Biochemist: The target is an acetyltransferase (GNAT) family protein from Bacillota, possibly just one domain of it: MIEIRYVKAEDKEFWYSLDKHLPEREFVNKISNKRGYILLDNNKPIGLLRYNLFWDNTPFCTMLYIDCNYHRKGYGKKLMEMFLIKGI

The starting design is a 93-residue minibinder: PSLAEELEFRLRNSPVLASLPLDRIIALIRREPLEDDIDELIAFVGLYRKEGGRLRKVGGIMVEVEVPADASEDDLRDAVDEFVERIESMVEN

In silico complex, binder last:
């Protein structure tokens, strides 16, 4: 079962296992501003996406990571499609 | 052709990106000093979909690559390859 949701504080260990260079202050900002997503497979976090707003209204994806054990199974595409359809 | 035009061409012709619900891709690249001997190239890739006869920007992708401040033409071409690889891997993985 695949779920995509906004990142939460409890996801910190998972997040930094893939996205090692995000400043901690910016991780907190992604949570409060709902600019980070977690993709879960059977309640296990396996992917993430984060974005910024360009021109105050256009979301620009700045990172999309999938756990290397889950590569090439369509998860990256699913996360990108959600991002392009849902937007802000 | 410029680096941005080359990136745009590569992304428009990418089989990986062809599966996404997009109708047009536009790319820009900025080059900024980062350190005395390092520049940063920043790619801004706008993603568009045609909706009701109108072209709508539905999102974008932003990625950065470091190059030598004295980067050769080959270094810059390698940077475009890296942009394409990173963008395609987002979708492919």
């Amino acid at each position: 079962m695949i779920e995509i949701r906004y990142v939460k504080a409890e996801d910190k260990e998972f997040w930094y296992s893939l996205d090692k260079h995000l400043p901690e202050r910016e991780f907190v900002n992604k949570i409060s501003n709902k600019r980070g997503y977690i993709l879960l497979d059977n309640n296990k976090p396996i992917g993430l996406l984060r974005y910024n707003l360009f021109w105050d209204n256009t979301p620009f994806c700045t990172m999309l990571y999938i756990d290397c054990n889950y590569h090439r199974k369509g998860y990256g595409k699913k996360l990108m499609e959600m991002f392009l359809i849902k937007g802000i | 052709p410029s680096l941005a035009e080359e990136l745009e061409f590569r992304l428009r012709n990418s089989p990986v990106l062809a599966s996404l619900p997009l109708d047009r891709i536009i790319a820009l690249i900025r080059r900024e000093p980062l350190e005395d001997d390092i520049d940063e190239l920043i790619a801004f890739v706008g993603l568009y979909r045609k909706e009701g006869g109108r072209l709508r920007k539905v999102g974008g992708i932003m990625v950065e690559v470091e190059v030598p401040a004295d980067a050769s033409e080959d270094d810059l071409r390698d940077a475009v390859d890296e942009f394409v690889e990173r963008i395609e891997s987002m979708v492919e993985n």

Where do they meet?

Structural biologist: The binder's third strand pairs with target Pro59 and Cys61, while nonpolar side chains rest on target Phe54 and on a helix bearing Met80 and Leu84. The binder's C-terminus reaches the target loop around Arg72. All structures and outcomes here are computed predictions, untested by experiment.

Biochemist: The first step is p.Phe44Ile/p.Arg49Tyr, in the binder's second strand. Phe44 packs on target Phe54; Arg49 grazes target Leu84 and Ile85. Is it deleterious to binding?

Structural biologist: Yes, it is predicted to be, so we keep the start. Ile44 shifts to target Phe60, Tyr49 meets target Ile88, and binder Leu20 loses target Leu84. Aromatic packing at 44 may matter, though the mutations aren't separated.

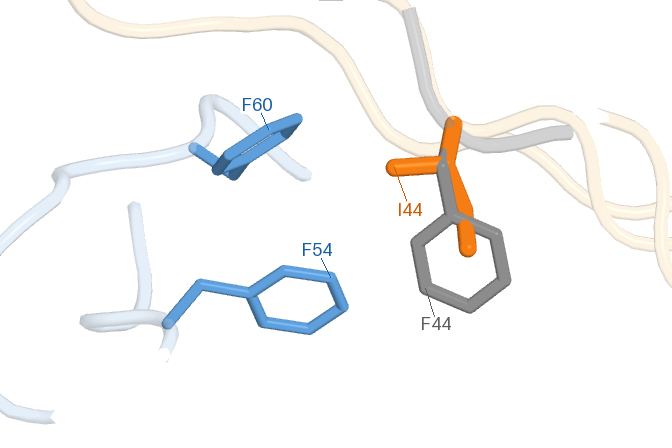
The p.Phe44Ile site with target Phe54 and Phe60; close-ups show old side chains gray, new ones orange and target residues blue. Here and below, any dashes link polar atoms that lie close in one sampled model; some don't hold up in repeat predictions, and the text doesn't count them.

Biochemist: Arg31, in the first strand, has no steady target contact. Which binds more tightly, p.Arg31Leu or the working design?

Structural biologist: The working design, by prediction. Leu31 makes no steady contact either, yet the pose changes. The contacts don't explain why.

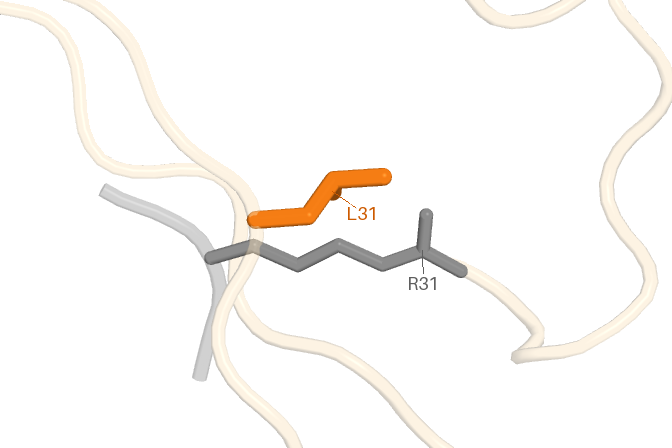
The p.Arg31Leu site, with the old binder laid onto the new pose and no target residue nearby.

Biochemist: Does p.Phe44Asp/p.Arg49Ile, replacing the ring on target Phe54 and the arginine near the target helix, improve or spoil binding?

Structural biologist: It is predicted to spoil it badly, leaving no reliable pose. A carboxylate is probably costly to bury against an aromatic ring, though Ile49 could contribute.

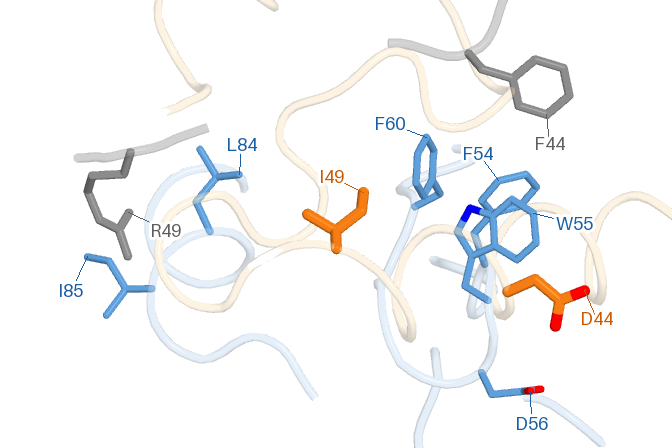
The p.Phe44Asp/p.Arg49Ile variant laid onto the earlier pose, with target Phe54, Trp55, Phe60, Leu84 and Ile85.

Biochemist: In the second helix, Arg86 brushes target Met63, and Val91 packs on target Lys77 with a backbone hydrogen bond. Is p.Arg86Gln/p.Val91Ala deleterious?

Structural biologist: Yes, severely in the model, which cannot place the binder confidently. Alanine may be too small to cover the lysine's hydrocarbon stem, but Arg86 changes too.

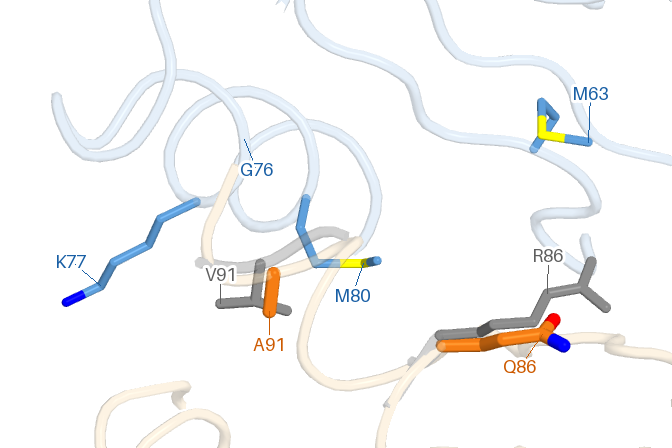
The p.Arg86Gln/p.Val91Ala sites with target Met63, Gly76, Lys77 and Met80.

Biochemist: Met90, in that helix, rests on target Leu64 and Met80, while Arg49 is peripheral. How does p.Arg49Tyr/p.Met90Asn compare with the working design?

Structural biologist: The working design is predicted to bind far better; the variant has no dependable pose. A short polar amide probably suits that greasy patch poorly, although Tyr49 remains a suspect.

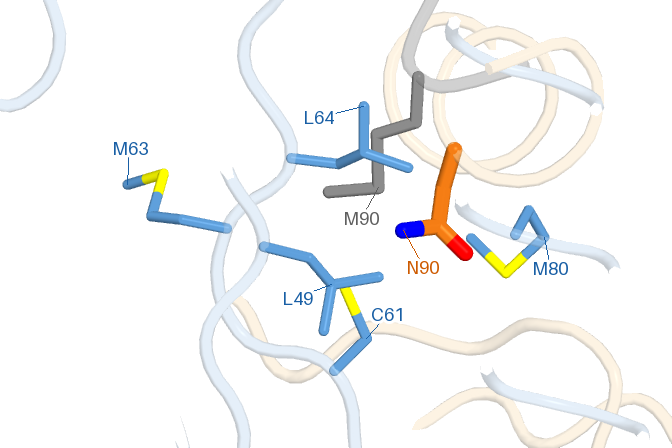
The p.Met90Asn site laid onto the earlier pose, with target Met63, Leu64 and Met80.

Biochemist: Loop residue Leu20 touches target Met80 and Leu84. Does p.Leu20Ile help or hurt?

Structural biologist: It hurts predicted binding. Ile20 keeps only Met80; binder Leu22 loses target Leu84, and binder Asn93 loses target Ile66. The residues are equally large, so branching next to the backbone is probably the problem.

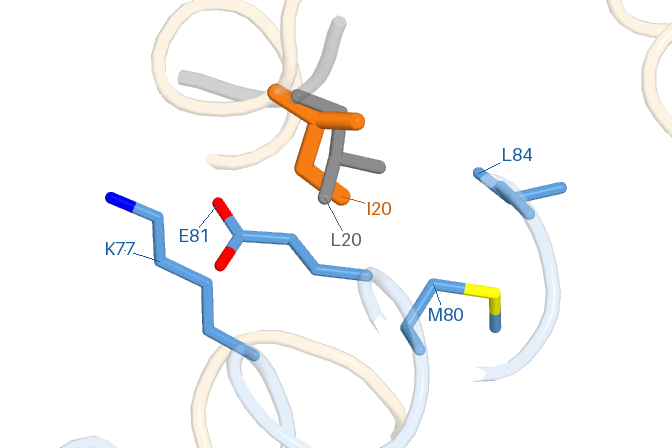
The p.Leu20Ile site with target Lys77, Met80, Glu81 and Leu84.

Biochemist: Third-strand Val58 skims target Pro59 and Leu84, and Arg86 skims target Met63. Is p.Val58Thr/p.Arg86Asn harmful?

Structural biologist: Very, the prediction says, and no trustworthy pose remains. A hydroxyl beside Leu84 may be unfavorable, or Arg86 may support the binder's fold. Such light contacts don't settle it.

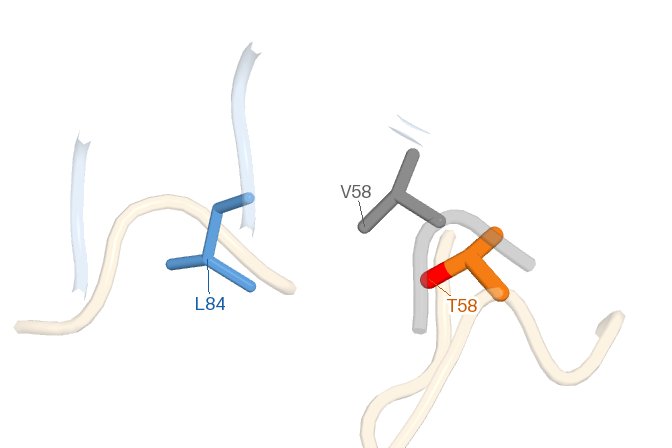
The p.Val58Thr site with target Leu84.

Biochemist: Leu20 lies on target Met80 and Leu84, and its loop neighbor Leu22 on Leu84. Which is tighter, p.Leu20Ile/p.Leu22Met or the working design?

Structural biologist: The working design, by a wide computed margin. The variant's placement is uncertain. Ile20 was already unfavorable alone, and flexible Met22 seems to loosen the loop's packing further.

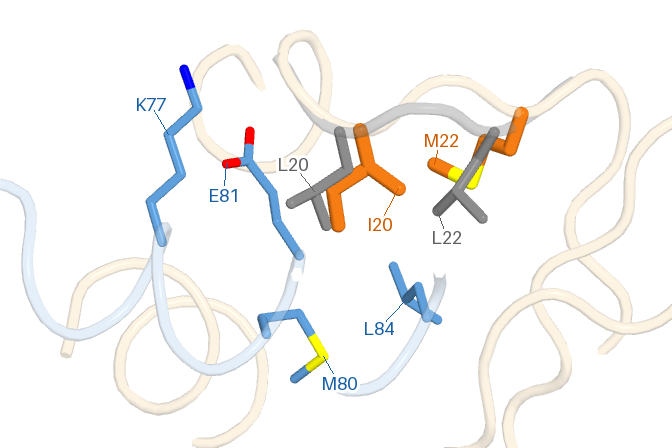
The p.Leu20Ile/p.Leu22Met variant laid onto the earlier pose, with target Met80, Glu81 and Leu84.

Biochemist: First-strand Leu28 makes no steady target contact. Does p.Leu28Asp improve or spoil binding?

Structural biologist: It greatly improves predicted binding and becomes the working design. Asp28 also stays clear of the target, but binder Phe44 gains target Trp55 and binder Met62 gains target Phe60. The effect looks indirect, perhaps through how the binder's sheet settles.

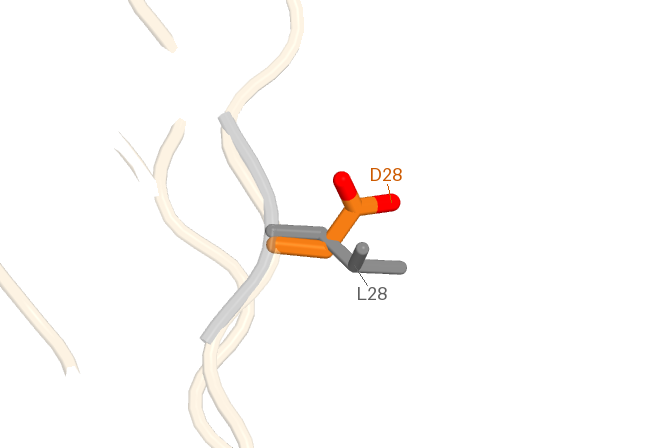
The p.Leu28Asp site, with no target residue close enough to draw.

Biochemist: Val58 lightly touches target Pro59, Leu84 and Gly87, and Val91 holds target Lys77. Is p.Val58Leu/p.Val91Ile deleterious?

Structural biologist: No, it is predicted to be advantageous, and both carry forward. Leu58 packs on target Leu84 and Ile88, Ile91 keeps its hold, and binder Ser19 gains a hydrogen bond to Lys77. Binder Leu20 and Leu22 release Leu84, and Met90 releases target Met80. Leucine's longer reach may fill a gap, though neither mutation is isolated.

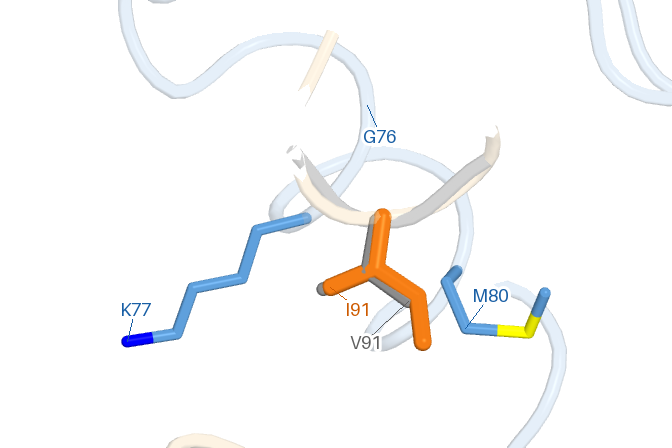
The p.Val91Ile site with target Gly76, Lys77 and Met80.

Biochemist: Second-strand Leu47 and Leu58 both cover target Leu84, and Leu58 also Ile88. How does p.Leu47Glu/p.Leu58Ser compare?

Structural biologist: The working design is predicted to be much tighter, and the variant finds no convincing pose. A charge and a small hydroxyl presumably cannot replace two leucines on a hydrophobic surface.

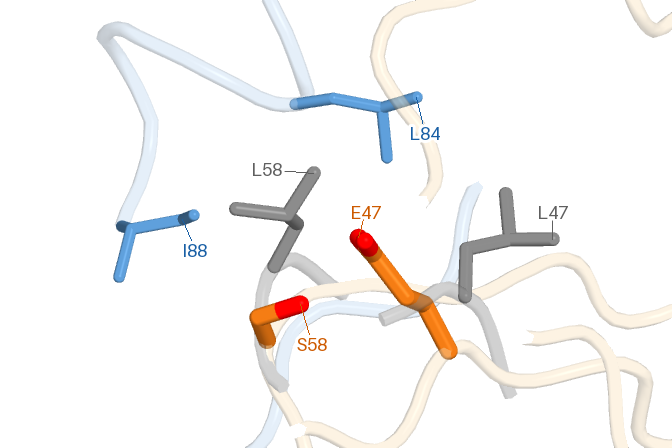
The p.Leu47Glu/p.Leu58Ser variant laid onto the earlier pose, with target Leu84 and Ile88.

Biochemist: Met90 now touches target Leu64, and Ile91 packs and hydrogen-bonds with target Lys77. Does p.Met90Ile/p.Ile91Asp help or hurt?

Structural biologist: It hurts considerably in the prediction. Ile90 moves to target Met80, while Asp91 leaves Lys77 and only grazes target Arg72. Despite the lysine's charge, nonpolar packing there seems preferable to an acid, though Ile90 may share the cost.

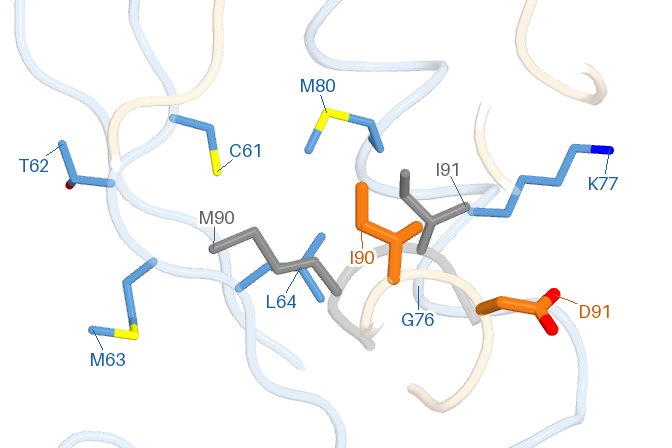
The p.Met90Ile/p.Ile91Asp sites with target Leu64, Lys77 and Met80.

Biochemist: In the third strand, Arg56 lies on target Ile88 and Ile61 on target Met80. Is p.Arg56Ala/p.Ile61Leu deleterious?

Structural biologist: Yes, strongly, as modelled. Ala56 has no steady contact. Leu61 keeps Met80 and adds target Cys61, but binder Met62 loses target Phe60. Losing arginine's reach or isoleucine's preference for strands could explain it.

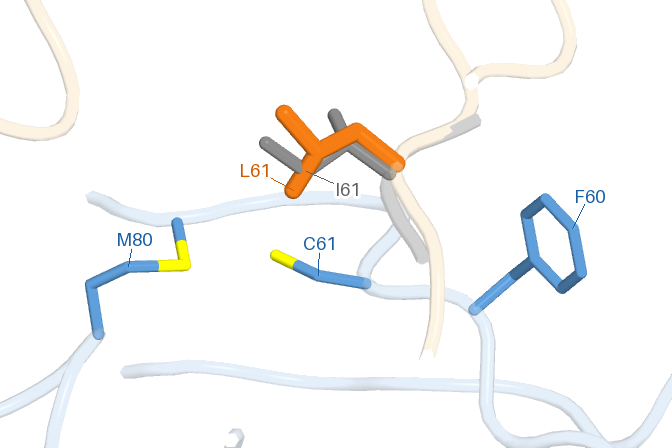
The p.Ile61Leu site with target Phe60, Cys61 and Met80.

Biochemist: Terminal Asn93 touches target Ile66 and His71 and bonds to the backbone of Arg72; Met90 touches target Leu64. Which wins, p.Met90Thr/p.Asn93Leu or the working design?

Structural biologist: The working design is expected to bind far more tightly. Yet Thr90 retains Leu64, and Leu93 keeps its contacts and adds Leu64. Binder Ser19 stops packing on target Lys77, but the contacts hardly explain so large a drop.

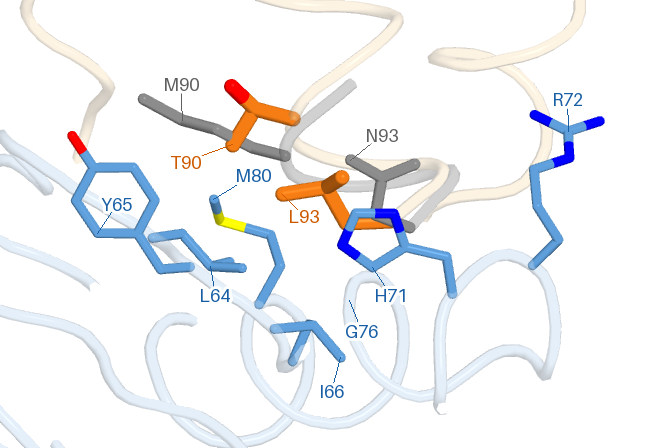
The p.Met90Thr/p.Asn93Leu sites with target Leu64, Ile66, His71 and Arg72.

Biochemist: Third-strand Met62 packs on target Phe54, Phe60 and Thr62 and pairs with Cys61. Does p.Met62Arg/p.Met90Arg, also replacing the methionine on target Leu64, improve or spoil binding?

Structural biologist: It tends to spoil it, computationally. Both arginines retain the old contacts, so the penalty may come from placing charges against nonpolar residues.

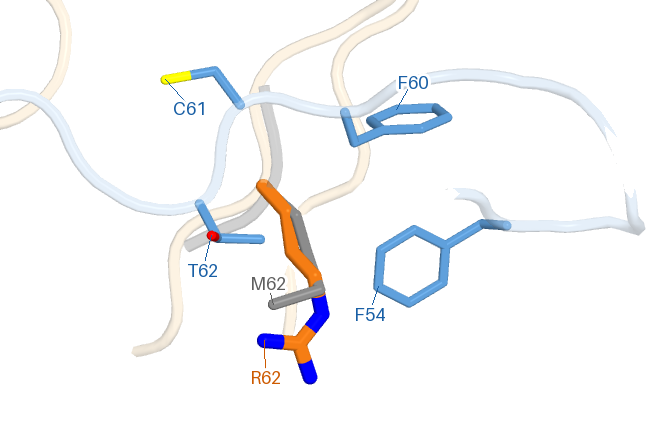
The p.Met62Arg site with target Phe54, Phe60, Cys61 and Thr62.

Biochemist: Loop residue Ser19 packs and hydrogen-bonds with target Lys77; Phe44 contacts target Phe54, Trp55 and Phe60. Is p.Ser19Gln/p.Phe44Asn deleterious?

Structural biologist: Yes, predicted binding weakens. Gln19 keeps the packing without the bond, and Asn44 merely brushes Phe60, which binder Lys57 now touches. Losing the ring from that aromatic cluster is a plausible cause.

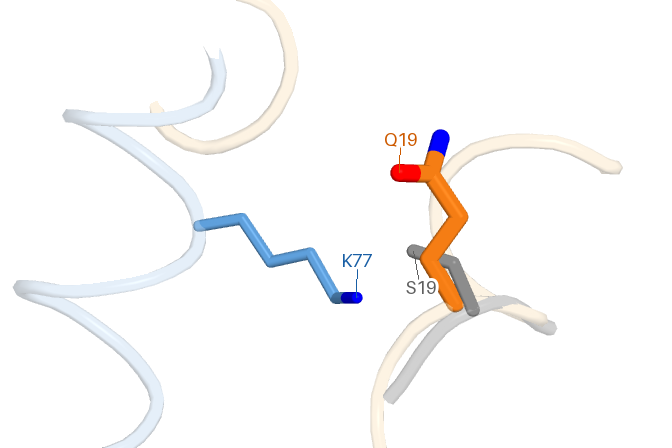
The p.Ser19Gln site with target Lys77.

Biochemist: Third-strand Gly59 skims target Thr58, Pro59 and Leu84, and helical Glu92 now only skims target Arg72. How does p.Gly59Val/p.Glu92Tyr compare?

Structural biologist: The working design is far ahead in predicted binding. Val59 packs on target Pro59, Phe83, Leu84 and Gly87, and Tyr92 on Arg72, but binder Phe44 loses target Trp55 and Asn93 loses target Ile66. Valine may wedge the partners apart, or the lost negative charge may matter.

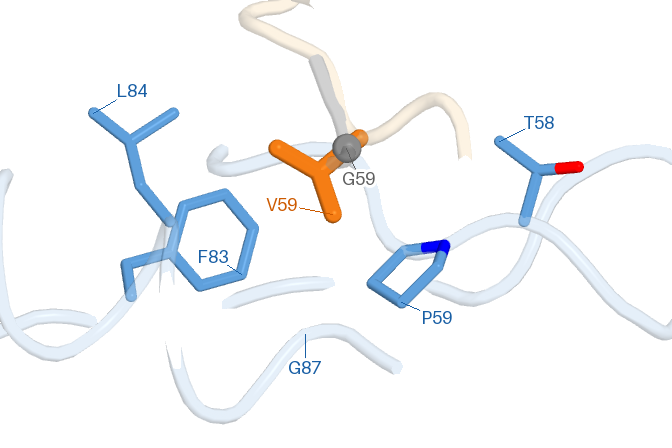
The p.Gly59Val site with target Pro59, Phe83, Leu84 and Gly87.

Biochemist: Leu20 now touches just target Met80, while Met62 sits on target Phe54, Phe60 and Thr62. Does p.Leu20Phe/p.Met62Asn help or hurt?

Structural biologist: It improves predicted binding, and both join the working design. Phe20 spans target Lys77, Met80 and Glu81, and Asn62 preserves methionine's contacts and backbone bond. Binder Pro21 gains target Ile85, and Met90 and Ile91 gain Met80, while Ser19 releases Lys77. The broad ring probably covers the helix better, but the credit can't be divided.

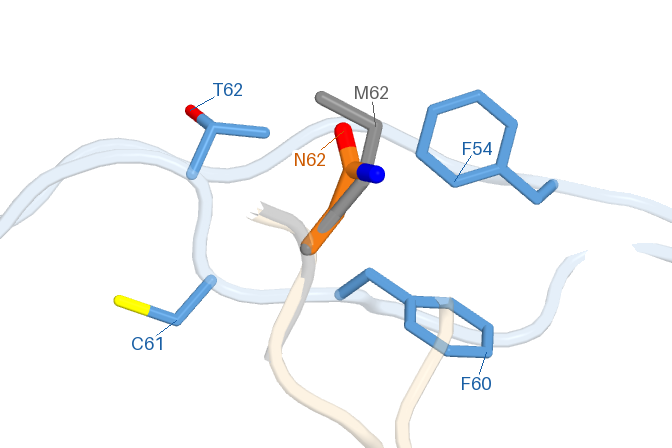
The p.Met62Asn site with target Phe54, Phe60, Cys61 and Thr62.

Biochemist: First-strand Arg30 grazes target Trp55, and Ile91 contacts target Lys77 and Met80. Is p.Arg30Tyr/p.Ile91Val deleterious?

Structural biologist: No, it is predicted to be about neutral, and the working design stays. Tyr30 still only grazes Trp55. Val91 keeps its packing and bond with Lys77 but loses Met80, and binder Phe20 loses Lys77. Either branched residue seems adequate at 91.

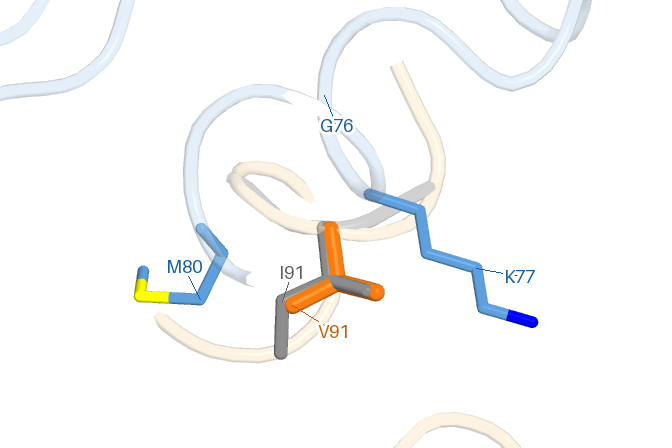
The p.Ile91Val site with target Gly76, Lys77 and Met80.

Biochemist: Which design is best overall?

Structural biologist: The one carrying p.Leu20Phe/p.Leu28Asp/p.Val58Leu/p.Met62Asn/p.Val91Ile, with a confidently modelled interface and far better predicted binding than the start: PSLAEELEFRLRNSPVLASFPLDRIIADIRREPLEDDIDELIAFVGLYRKEGGRLRKLGGINVEVEVPADASEDDLRDAVDEFVERIESMIEN

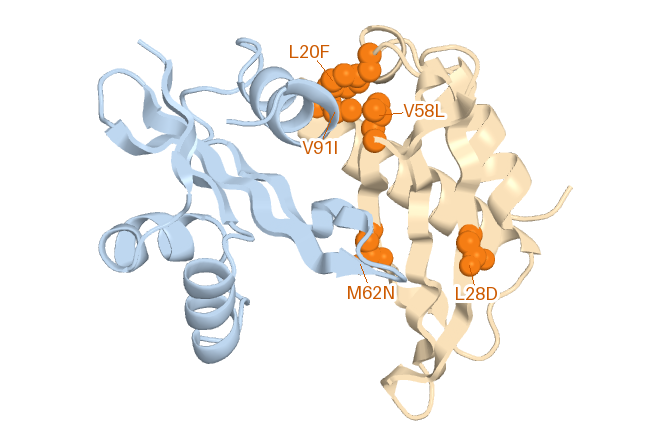
The whole final complex, target pale blue and binder pale orange, with side chains that differ from the start as orange spheres.

Biochemist: So what does this target want from a binder?

Structural biologist: The predictions favor backbone pairing from binder Gly60 and Asn62 to target Pro59 and Cys61, flanked by hydrophobic packing. Phe44 fits the target's Phe54, Trp55 and Phe60. Binder Phe20, Leu47, Leu58, Ile61 and Met90 cover the target helix around Met80 and Leu84. Isoleucine or valine at 91 holds target Lys77, while binder Glu92 and Asn93 engage target Arg72. Away from the interface, aspartate is strongly favored over leucine at 28.

They disfavor isoleucine at 20 and leucine at 31. With less certainty, since these mutations came in pairs, they argue against polar or charged residues at 44, 47, 58, 90 and 91, and against added bulk at 59. Extra contacts alone don't ensure better predicted binding.